The target is a GTP-binding protein from Thiomonas, possibly a single domain of it.

Target sequence: MWMDHHDLLREFPEEAKAIVALRERNGHFDARCARFDAVSAEIVRIERGKESAGDAQLHTLRLDRLKLKDEIVALLRQG

Starting antibody Fv, with each chain numbered sequentially: VH: QVQLLQSGAELVRPGSSVKISCKASGYTLVVYDMHWVKQRPGQGLEWIGQIKIFFRRIHYNGNFRDKATLTADKSSSTAYMHLSSLTSEDSAVYFCARVGVVGLEFAYWGQGTLVTVSA VL: DIQMTQSPASLSVSVGETVTITCRASENIDNNLIWYQQKQGKSPQLLVYAADNLEDGVPSRFSGSGSGTQYSLKINSLQSEDFGSYYCQHSSFSYSTFGAGTKLEIK

Co-folded model of the target and the binder:
Amino acid sequence: MWMDHHDLLREFPEEAKAIVALRERNGHFDARCARFDAVSAEIVRIERGKESAGDAQLHTLRLDRLKLKDEIVALLRQG
Amino acid sequence: QVQLLQSGAELVRPGSSVKISCKASGYTLVVYDMHWVKQRPGQGLEWIGQIKIFFRRIHYNGNFRDKATLTADKSSSTAYMHLSSLTSEDSAVYFCARVGVVGLEFAYWGQGTLVTVSA
Amino acid sequence: DIQMTQSPASLSVSVGETVTITCRASENIDNNLIWYQQKQGKSPQLLVYAADNLEDGVPSRFSGSGSGTQYSLKINSLQSEDFGSYYCQHSSFSYSTFGAGTKLEIK
């Protein structure tokens, strides 16, 4: 059983089936989703105190997460 | 401010090896793909490979599969490329490069590391 | 295995001229085409991504165009700082390929 990246599917529960399907057939979409999951996981580690980061670094991660979210939404609407 | 600072020039003999470092600052190393590029004197750019550090996944240009080894160390925010069995054809400038946030373009480049292989 | 054919290999031009550099892919690359500038002794710098999106801070005299297998970089009204080498690139999620480059020299 593959472990899905729950942060992405948590953000988009009503689109979960569409996301899984598009990731399987579109490597460029899959890459953006993977990057979103990596950014999200790193933010959570910092927020839970498992990793230290400066305020500017955490702010940058949060901005990057938003950029990726917007791109994923745009790609879902196309496909 | 994303910065990639590479290790200094290397003068080495044929048959030896070298390890080039690429220290990342201004972002979280593990999140974004790191690429490596070769440029021989007066020649064009040649892609060596990429490392997806979060996923522990590496892709190589087939021409470099037996030449280059890509690694990374999250605790020091440093990516590495090890070049083995050096010949004069390995004399080049080597760059590390990071992708943009959304795309696959190489938005940030290290300053390059000159490797000279000389008998 | 996508091949990128870039032309011309070199070009000798004067300040104020307009130049066009072309890049042909061996198959449709769906606008996954990138342009870089490299000045002598420096790292490459991103100019254009996704075929026609100008990177922030790049002068508007640069523009990218094309689709499918045929792509171009145009430099209007060349400035002295524009001389150097130019590379196209196709980048995918698992590999990347550069064109051979175009050296742009002062006539």
């Amino acid at each position: 059983m593959w472990m899905d990246h729950h942060d992405l599917l948590r953000e988009f529960p009503e689109e979960a089936k569409a996301i899984v399907a598009l990731r399987e057939r579109n490597g460029h979409f899959d890459a953006r989703c993977a990057r979103f999951d990596a950014v999200s996981a790193e933010i959570v580690r910092i927020e839970r105190g498992k990793e230290s980061a400066g305020d500017a670094q955490l702010h940058t991660l949060r901005l990057d997460r938003l950029k990726l979210k917007d791109e994923i939404v745009a790609l879902l609407r196309q496909g | 401010q994303v910065q990639l600072l590479q290790s200094g020039a290397e003068l080495v003999r044929p048959g030896s090896s070298v390890k080039i470092s690429c220290k990342a600052s201004g972002y979280t190393l593990v999140v974004y793909d790191m690429h490596w590029v070769k440029q021989r004197p007066g020649q064009g750019l040649e892609w060596i490979g990429q490392i997806k550090i979060f996923f522990r996944r590496i892709h190589y240009n087939g021409n470099f599969r037996d030449k280059a080894t890509l690694t990374a160390d999250k605790s020091s925010s440093t990516a590495y490329m090890h070049l083995s069995s050096l010949t004069s054809e390995d004399s080049a400038v080597y760059f590390c490069a990071r992708v943009g946030v959304v795309g696959l373009e190489f938005a940030y480049w290290g300053q390059g590391t000159l490797v000279t292989v000389s008998a | 295995d996508i091949q990128m054919t870039q032309s011309p290999a070199s070009l000798s031009v004067s300040v104020g001229e307009t130049v066009t550099i072309t890049c042909r892919a061996s198959e449709n690359i769906d606008n996954n085409l990138i342009w870089y500038q490299q000045k002598q002794g420096k790292s490459p710098q991103l100019l254009v991504y996704a075929a026609d999106n100008l990177e922030d801070g790049v002068p508007s005299r640069f523009s990218g165009s094309g689709s499918g297998t045929q792509y171009s970089l145009k430099i209007n009204s060349l400035q002295s700082e524009d001389f150097g080498s130019y590379y196209c690139q196709h980048s995918s999620f698992s590999y990347s390929t550069f064109g051979a480059g175009t050296k742009l020299e002062i006539k």

All structures and binding effects described here are computed predictions, not laboratory measurements.

## Trial 1: heavy K52F

The prediction for heavy K52F gives its effect on binding as favorable. The CDR-H2 lysine has no stable partner, whereas phenylalanine rests against target A34 and A38. These small residues leave a nonpolar patch of helix that plausibly suits a flat ring. The swap enters the working design.

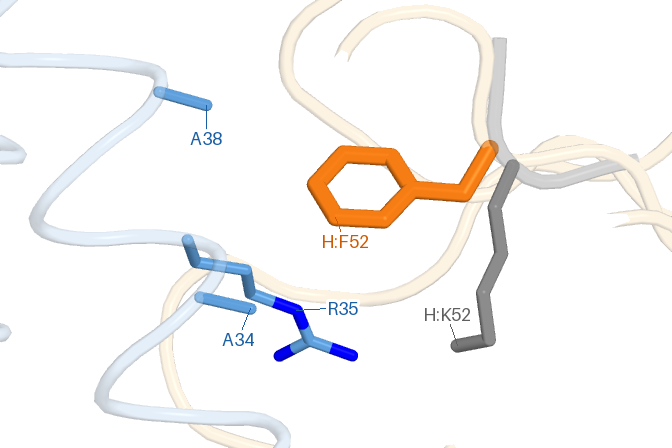
Heavy K52F, with the old side chain gray, the new one orange, and target A34, R35 and A38 blue. Each close-up shows one of several predicted models, with close polar atoms joined by dashes; the description keeps to bonds found in a majority of the models.

## Trial 2: heavy G103R

Given heavy G103R, we expect diminished binding. The backbone of this CDR-H3 glycine hydrogen-bonds to target R35. Arginine loses that bond and finds no lasting replacement, perhaps because it brings one positive charge toward another. Glycine stays.

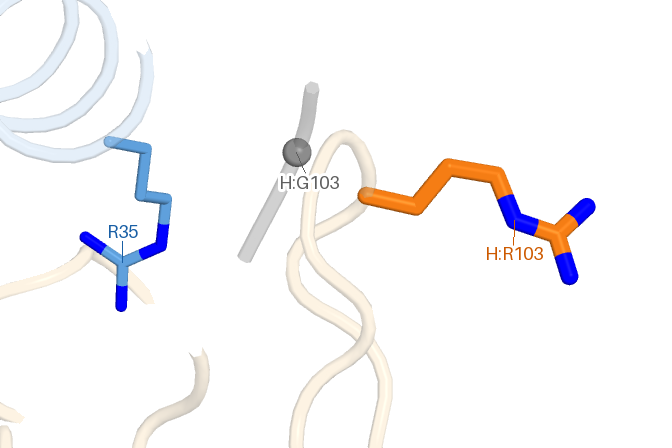
Heavy G103R beside target R35.

## Trial 3: heavy F52G

With heavy F52G, the complex is predicted to form less readily. Removing the side chain gives up the packing against target A34 and A38, which supports the idea that the ring itself is useful. The working design keeps it.

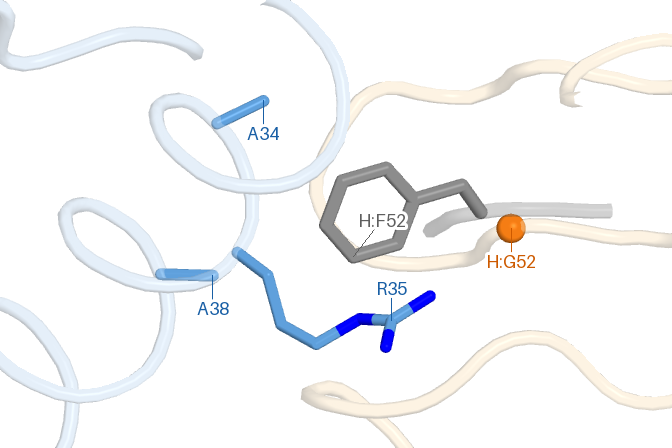
Heavy F52G with target A34, R35 and A38.

## Trial 4: heavy F54L

The heavy F54L variant is predicted to bind much less strongly. This CDR-H2 phenylalanine spans target A38 and A41, while leucine reaches only A38. Both side chains are hydrophobic, so the ring's reach and shape probably matter. The swap is dropped.

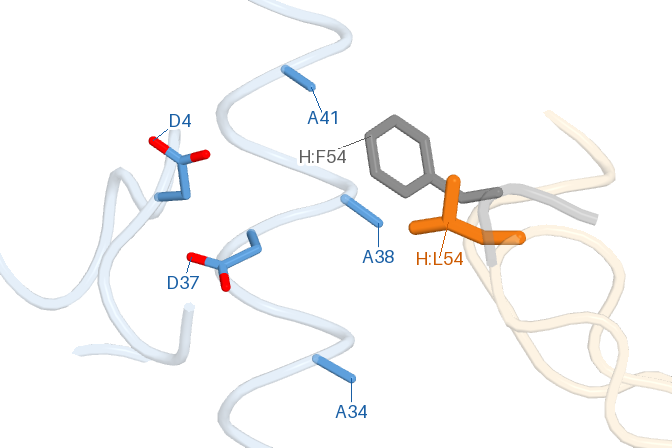
Heavy F54L near target D37, A38 and A41.

## Trial 5: heavy F52D

If tested, heavy F52D is expected to come out behind the working design. Like glycine, aspartate loses hold of target A34 and A38, and its charge seems poorly matched to their methyl groups. Phenylalanine remains.

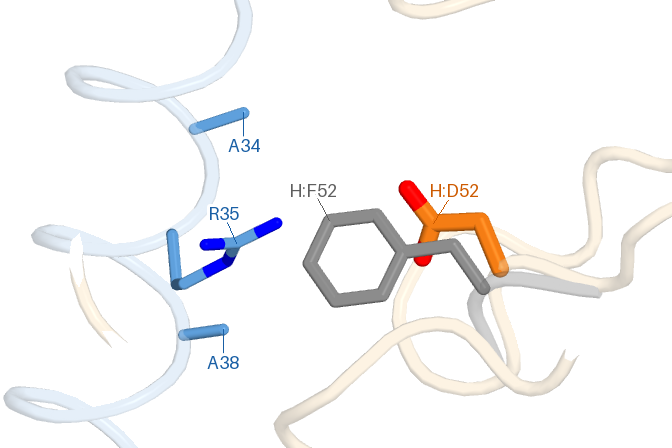
Heavy F52D with target A34, R35 and A38.

## Trial 6: light S91N

For light S91N, the computed effect on binding is roughly neutral. Serine and asparagine alike only graze target H28 from CDR-L3, so the amide adds no firm contact. Serine is retained.

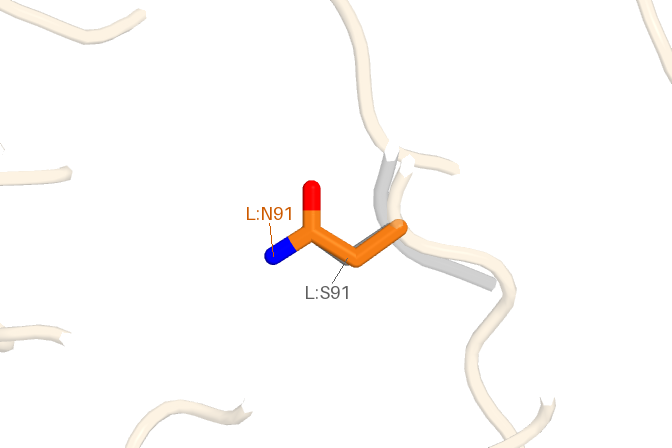
Light S91N, with no target residue near enough to be drawn.

## Trial 7: heavy Y27R

Given heavy Y27R, the model expects weaker binding. Either CDR-H1 residue merely brushes target Q57, but with arginine the neighboring heavy T28 loses its packing against target E42 and its hydrogen bond to Q57. Tyrosine may help shape the loop, and it stays.

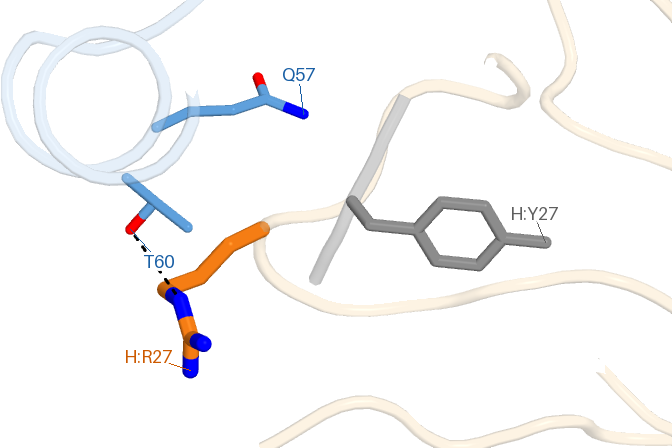
Heavy Y27R near target Q57 and T60.

## Trial 8: light F93Q

After light F93Q, the modelled complex forms more readily. The CDR-L3 phenylalanine lies against target G27. Glutamine instead touches target A31 and hydrogen-bonds to its backbone and to target D30, suggesting that this site suits a polar amide.

Light N32 and the light S91 backbone also gain hydrogen bonds to target H28, although heavy F52 slips off target A34 and heavy V101 off target L68. The swap is carried forward.

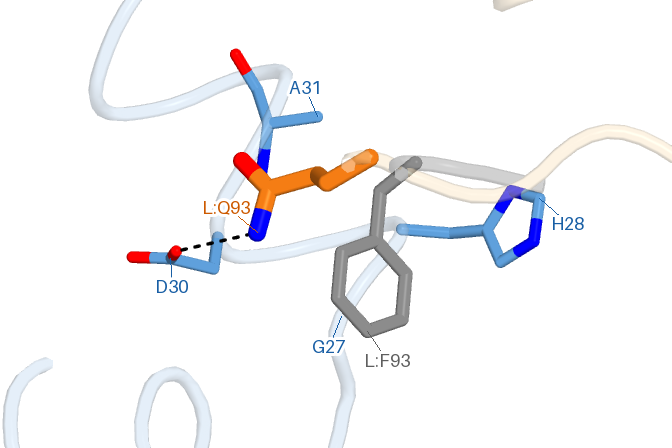
Light F93Q among target G27, H28, D30 and A31.

## Trial 9: heavy L104D

By prediction, heavy L104D should come out ahead of the working design. The CDR-H3 leucine simply leans on target H28. Aspartate hydrogen-bonds to that histidine and forms salt bridges with target R32 and R35, so charge pairing is the likely benefit.

Elsewhere, heavy F52 regains target A34 and heavy F55 reaches target D37, while the hydrogen bonds from light S91 to target H28 and light Q93 to target D30 disappear. Aspartate joins the working design.

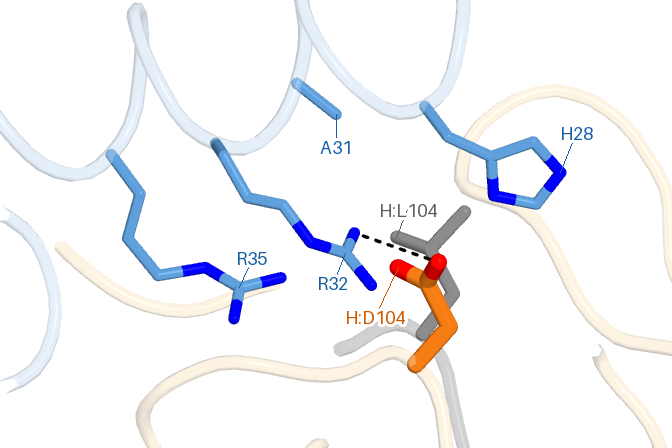
Heavy L104D among target H28, A31, R32 and R35.

## Trial 10: heavy V102T

The predicted effect of heavy V102T on binding is strongly unfavorable. This CDR-H3 valine sits against target K67 and E71 while its backbone hydrogen-bonds to target R32 and R35. Threonine keeps the packing and adds target L68, but loses the bond to R35. Replacing a methyl with a hydroxyl may carry a desolvation cost or shift the loop. Valine stays.

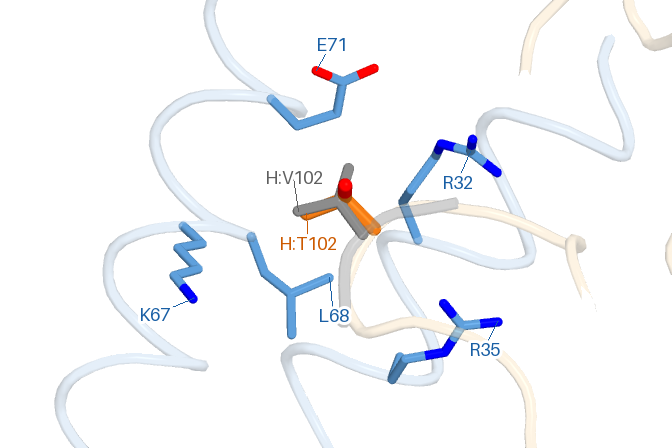
Heavy V102T with target R32, R35, K67, L68 and E71.

## Trial 11: light N32Y

Given light N32Y, we expect essentially unaltered binding. In CDR-L1, tyrosine preserves asparagine's packing against target H28 but not its hydrogen bond. Heavy V102 gains target L68, while it and heavy D104 lose their polar links to target R35. These contacts do not readily explain the even result. Asparagine is kept.

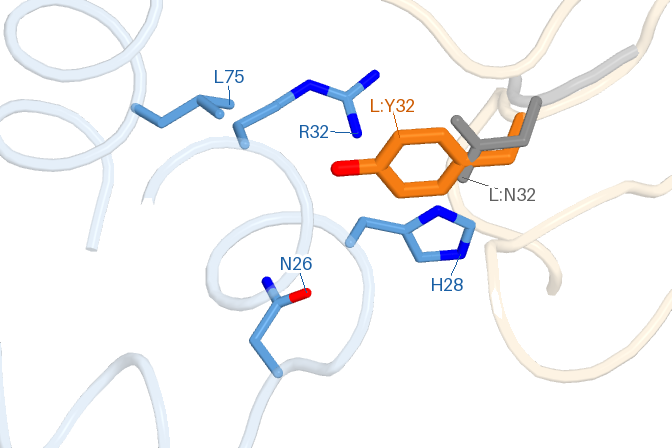
Light N32Y near target N26, H28, R32 and L75.

## Trial 12: heavy G103A

With heavy G103A, the complex is computed to form less readily. Alanine retains glycine's backbone hydrogen bond to target R35, but the adjacent heavy V102 loses its own. The added methyl may nudge the loop, and new CDR-H3 contact with target L68 apparently does not compensate. The swap is discarded.

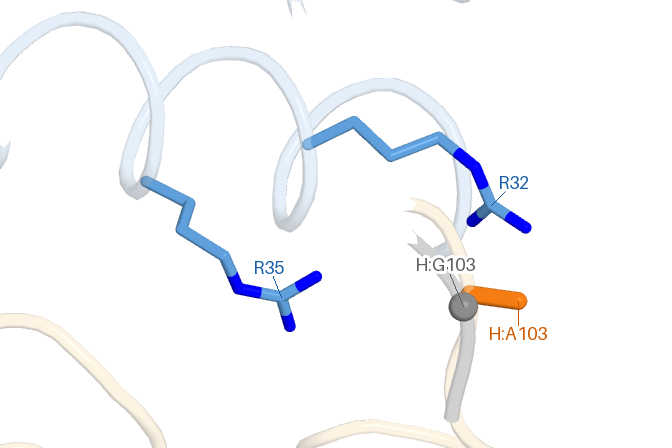
Heavy G103A beside target R32 and R35.

## Trial 13: heavy F55I

As modelled, the heavy F55I variant binds less strongly. The CDR-H2 ring covers target A34, D37 and A38, whereas isoleucine makes no persistent contact, probably because it is too short to reach across the helix. Heavy F54 picks up target D37, but the working design keeps phenylalanine at heavy 55.

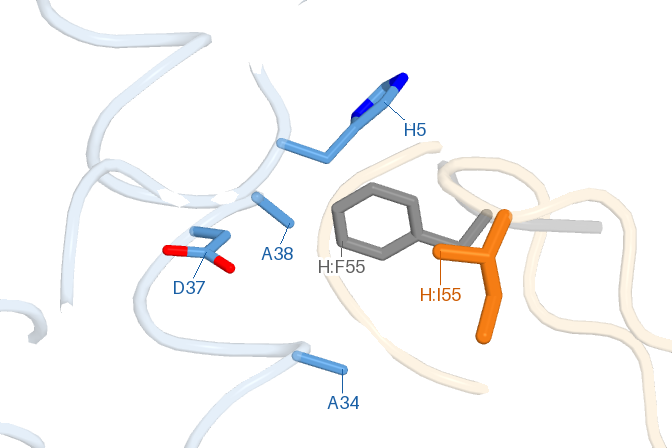
Heavy F55I with target H5, A34, D37 and A38.

## Trial 14: heavy R57K

In a test, heavy R57K would be expected to trail the working design. This CDR-H2 arginine forms a salt bridge with target D30 despite lying near the positive target R23. Lysine engages neither, and heavy D104 also loses its bridge to target R32. Arginine's longer reach and broad guanidinium group may be what count, and it is retained.

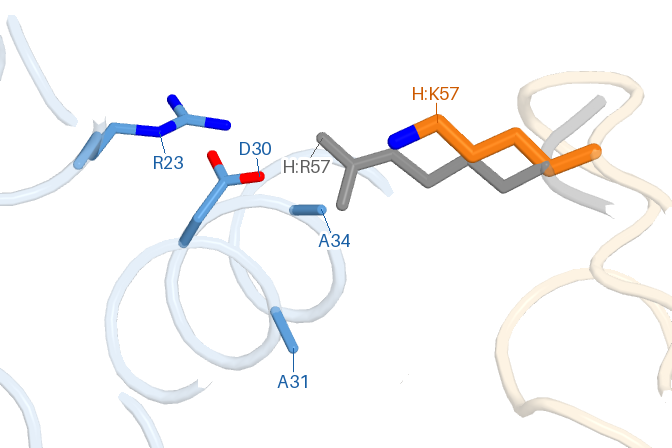
Heavy R57K near target R23, D30, A31 and A34.

## Trial 15: heavy V31Y

The computed effect of heavy V31Y on binding is highly unfavorable. In CDR-H1, valine nestles among target A38, V39 and E42. The tyrosine variant cannot be placed reliably on the target, so its contacts are unknown and crowding by the ring is only a conjecture. Valine remains.

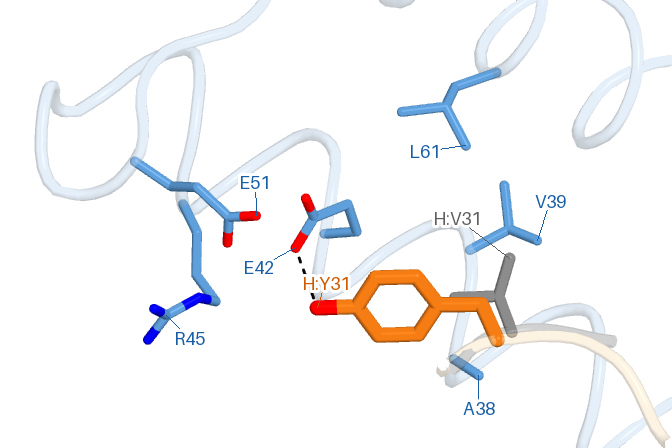
Heavy V31Y with target A38, V39, E42 and their neighbors.

## Trial 16: heavy F54L

Given heavy F54L, now in the updated working design, the model again expects greatly diminished binding. Phenylalanine here touches target H5, A38 and A41, and leucine keeps only A38. Heavy D33 also loses its salt bridge to target R35, and heavy F52 its contact with target A34. The ring may help seat these other residues, and it stays.

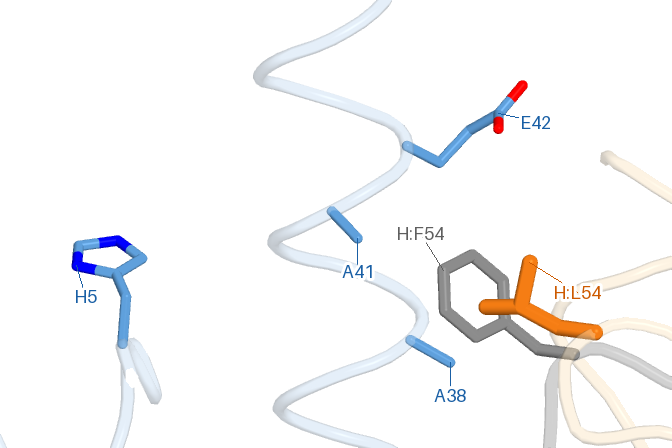
Heavy F54L with target H5, A38, A41 and E42.

## Trial 17: heavy G103Y

After heavy G103Y, the complex is predicted to form about as readily. Tyrosine gives up glycine's backbone bond to target R35, but lies against target R32 and E71 and hydrogen-bonds to the latter. Meanwhile, heavy Y32 and G100 lose contact with target R35, and heavy K74 loses its bridge to target E42. Gains and losses seem to cancel, and glycine is kept.

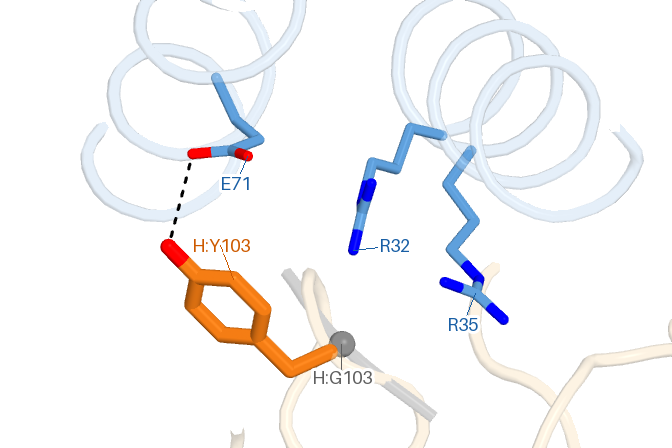
Heavy G103Y among target R32, R35 and E71.

## Trial 18: heavy G103V

The heavy G103V variant is expected to bind far less strongly. Valine only skims target R32 and R35, and the backbone bonds from heavy 102 and 103 to R35 vanish. A beta-branched residue probably fits poorly in a loop shape open to glycine, without offering tyrosine's compensating contacts. The swap is not adopted.

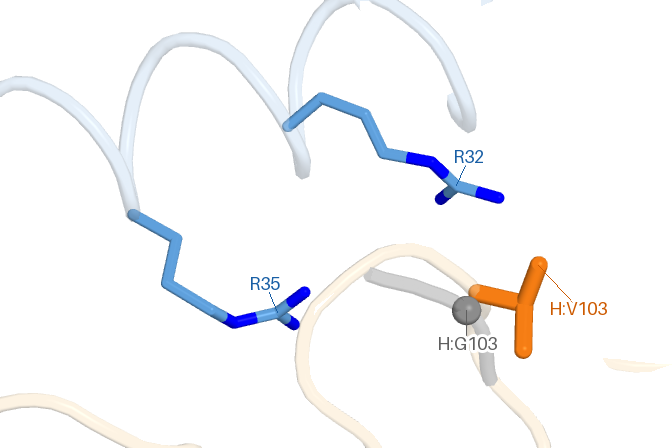
Heavy G103V beside target R32 and R35.

## What the target favors

The best design combines heavy K52F + light F93Q + heavy L104D. It is predicted to bind far better than the start, and its interface is modelled with confidence.

Final sequence: VH: QVQLLQSGAELVRPGSSVKISCKASGYTLVVYDMHWVKQRPGQGLEWIGQIFIFFRRIHYNGNFRDKATLTADKSSSTAYMHLSSLTSEDSAVYFCARVGVVGDEFAYWGQGTLVTVSA VL: DIQMTQSPASLSVSVGETVTITCRASENIDNNLIWYQQKQGKSPQLLVYAADNLEDGVPSRFSGSGSGTQYSLKINSLQSEDFGSYYCQHSSQSYSTFGAGTKLEIK

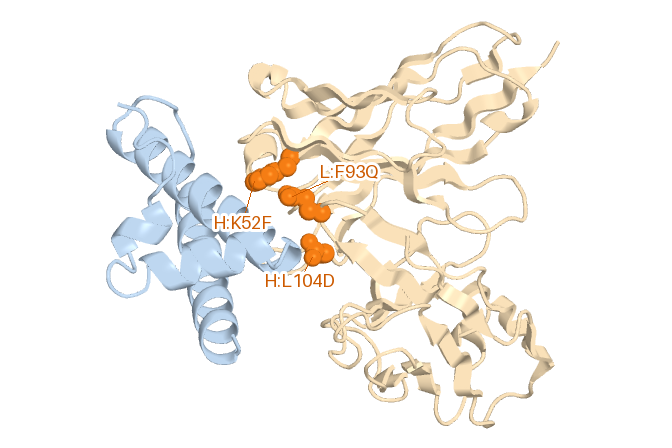
The final complex, with the target pale blue, the binder pale orange, and side chains that differ from the start as orange spheres.

The predictions favor aromatic rings at heavy 52, 54 and 55, covering the helical face formed by target A34, A38 and A41. They prefer compact, nonpolar valines at heavy 31 and 102. Around target R35, they favor aspartate at heavy 104, alongside the existing heavy D33, and a backbone at heavy 100 to 103 positioned for hydrogen bonding. Near target D30 and A31, they prefer arginine at heavy 57 and glutamine at light 93.

The same predictions argue against trimming the CDR-H2 rings, placing a bulky ring at heavy 31, or exchanging heavy Y27 for arginine. At heavy 103 they disfavor alanine, arginine and especially valine, and of the replacements tried only tyrosine matches glycine. Similar side chains are not safely interchangeable here, since heavy F54L, V102T and R57K all look conservative and all weaken predicted binding.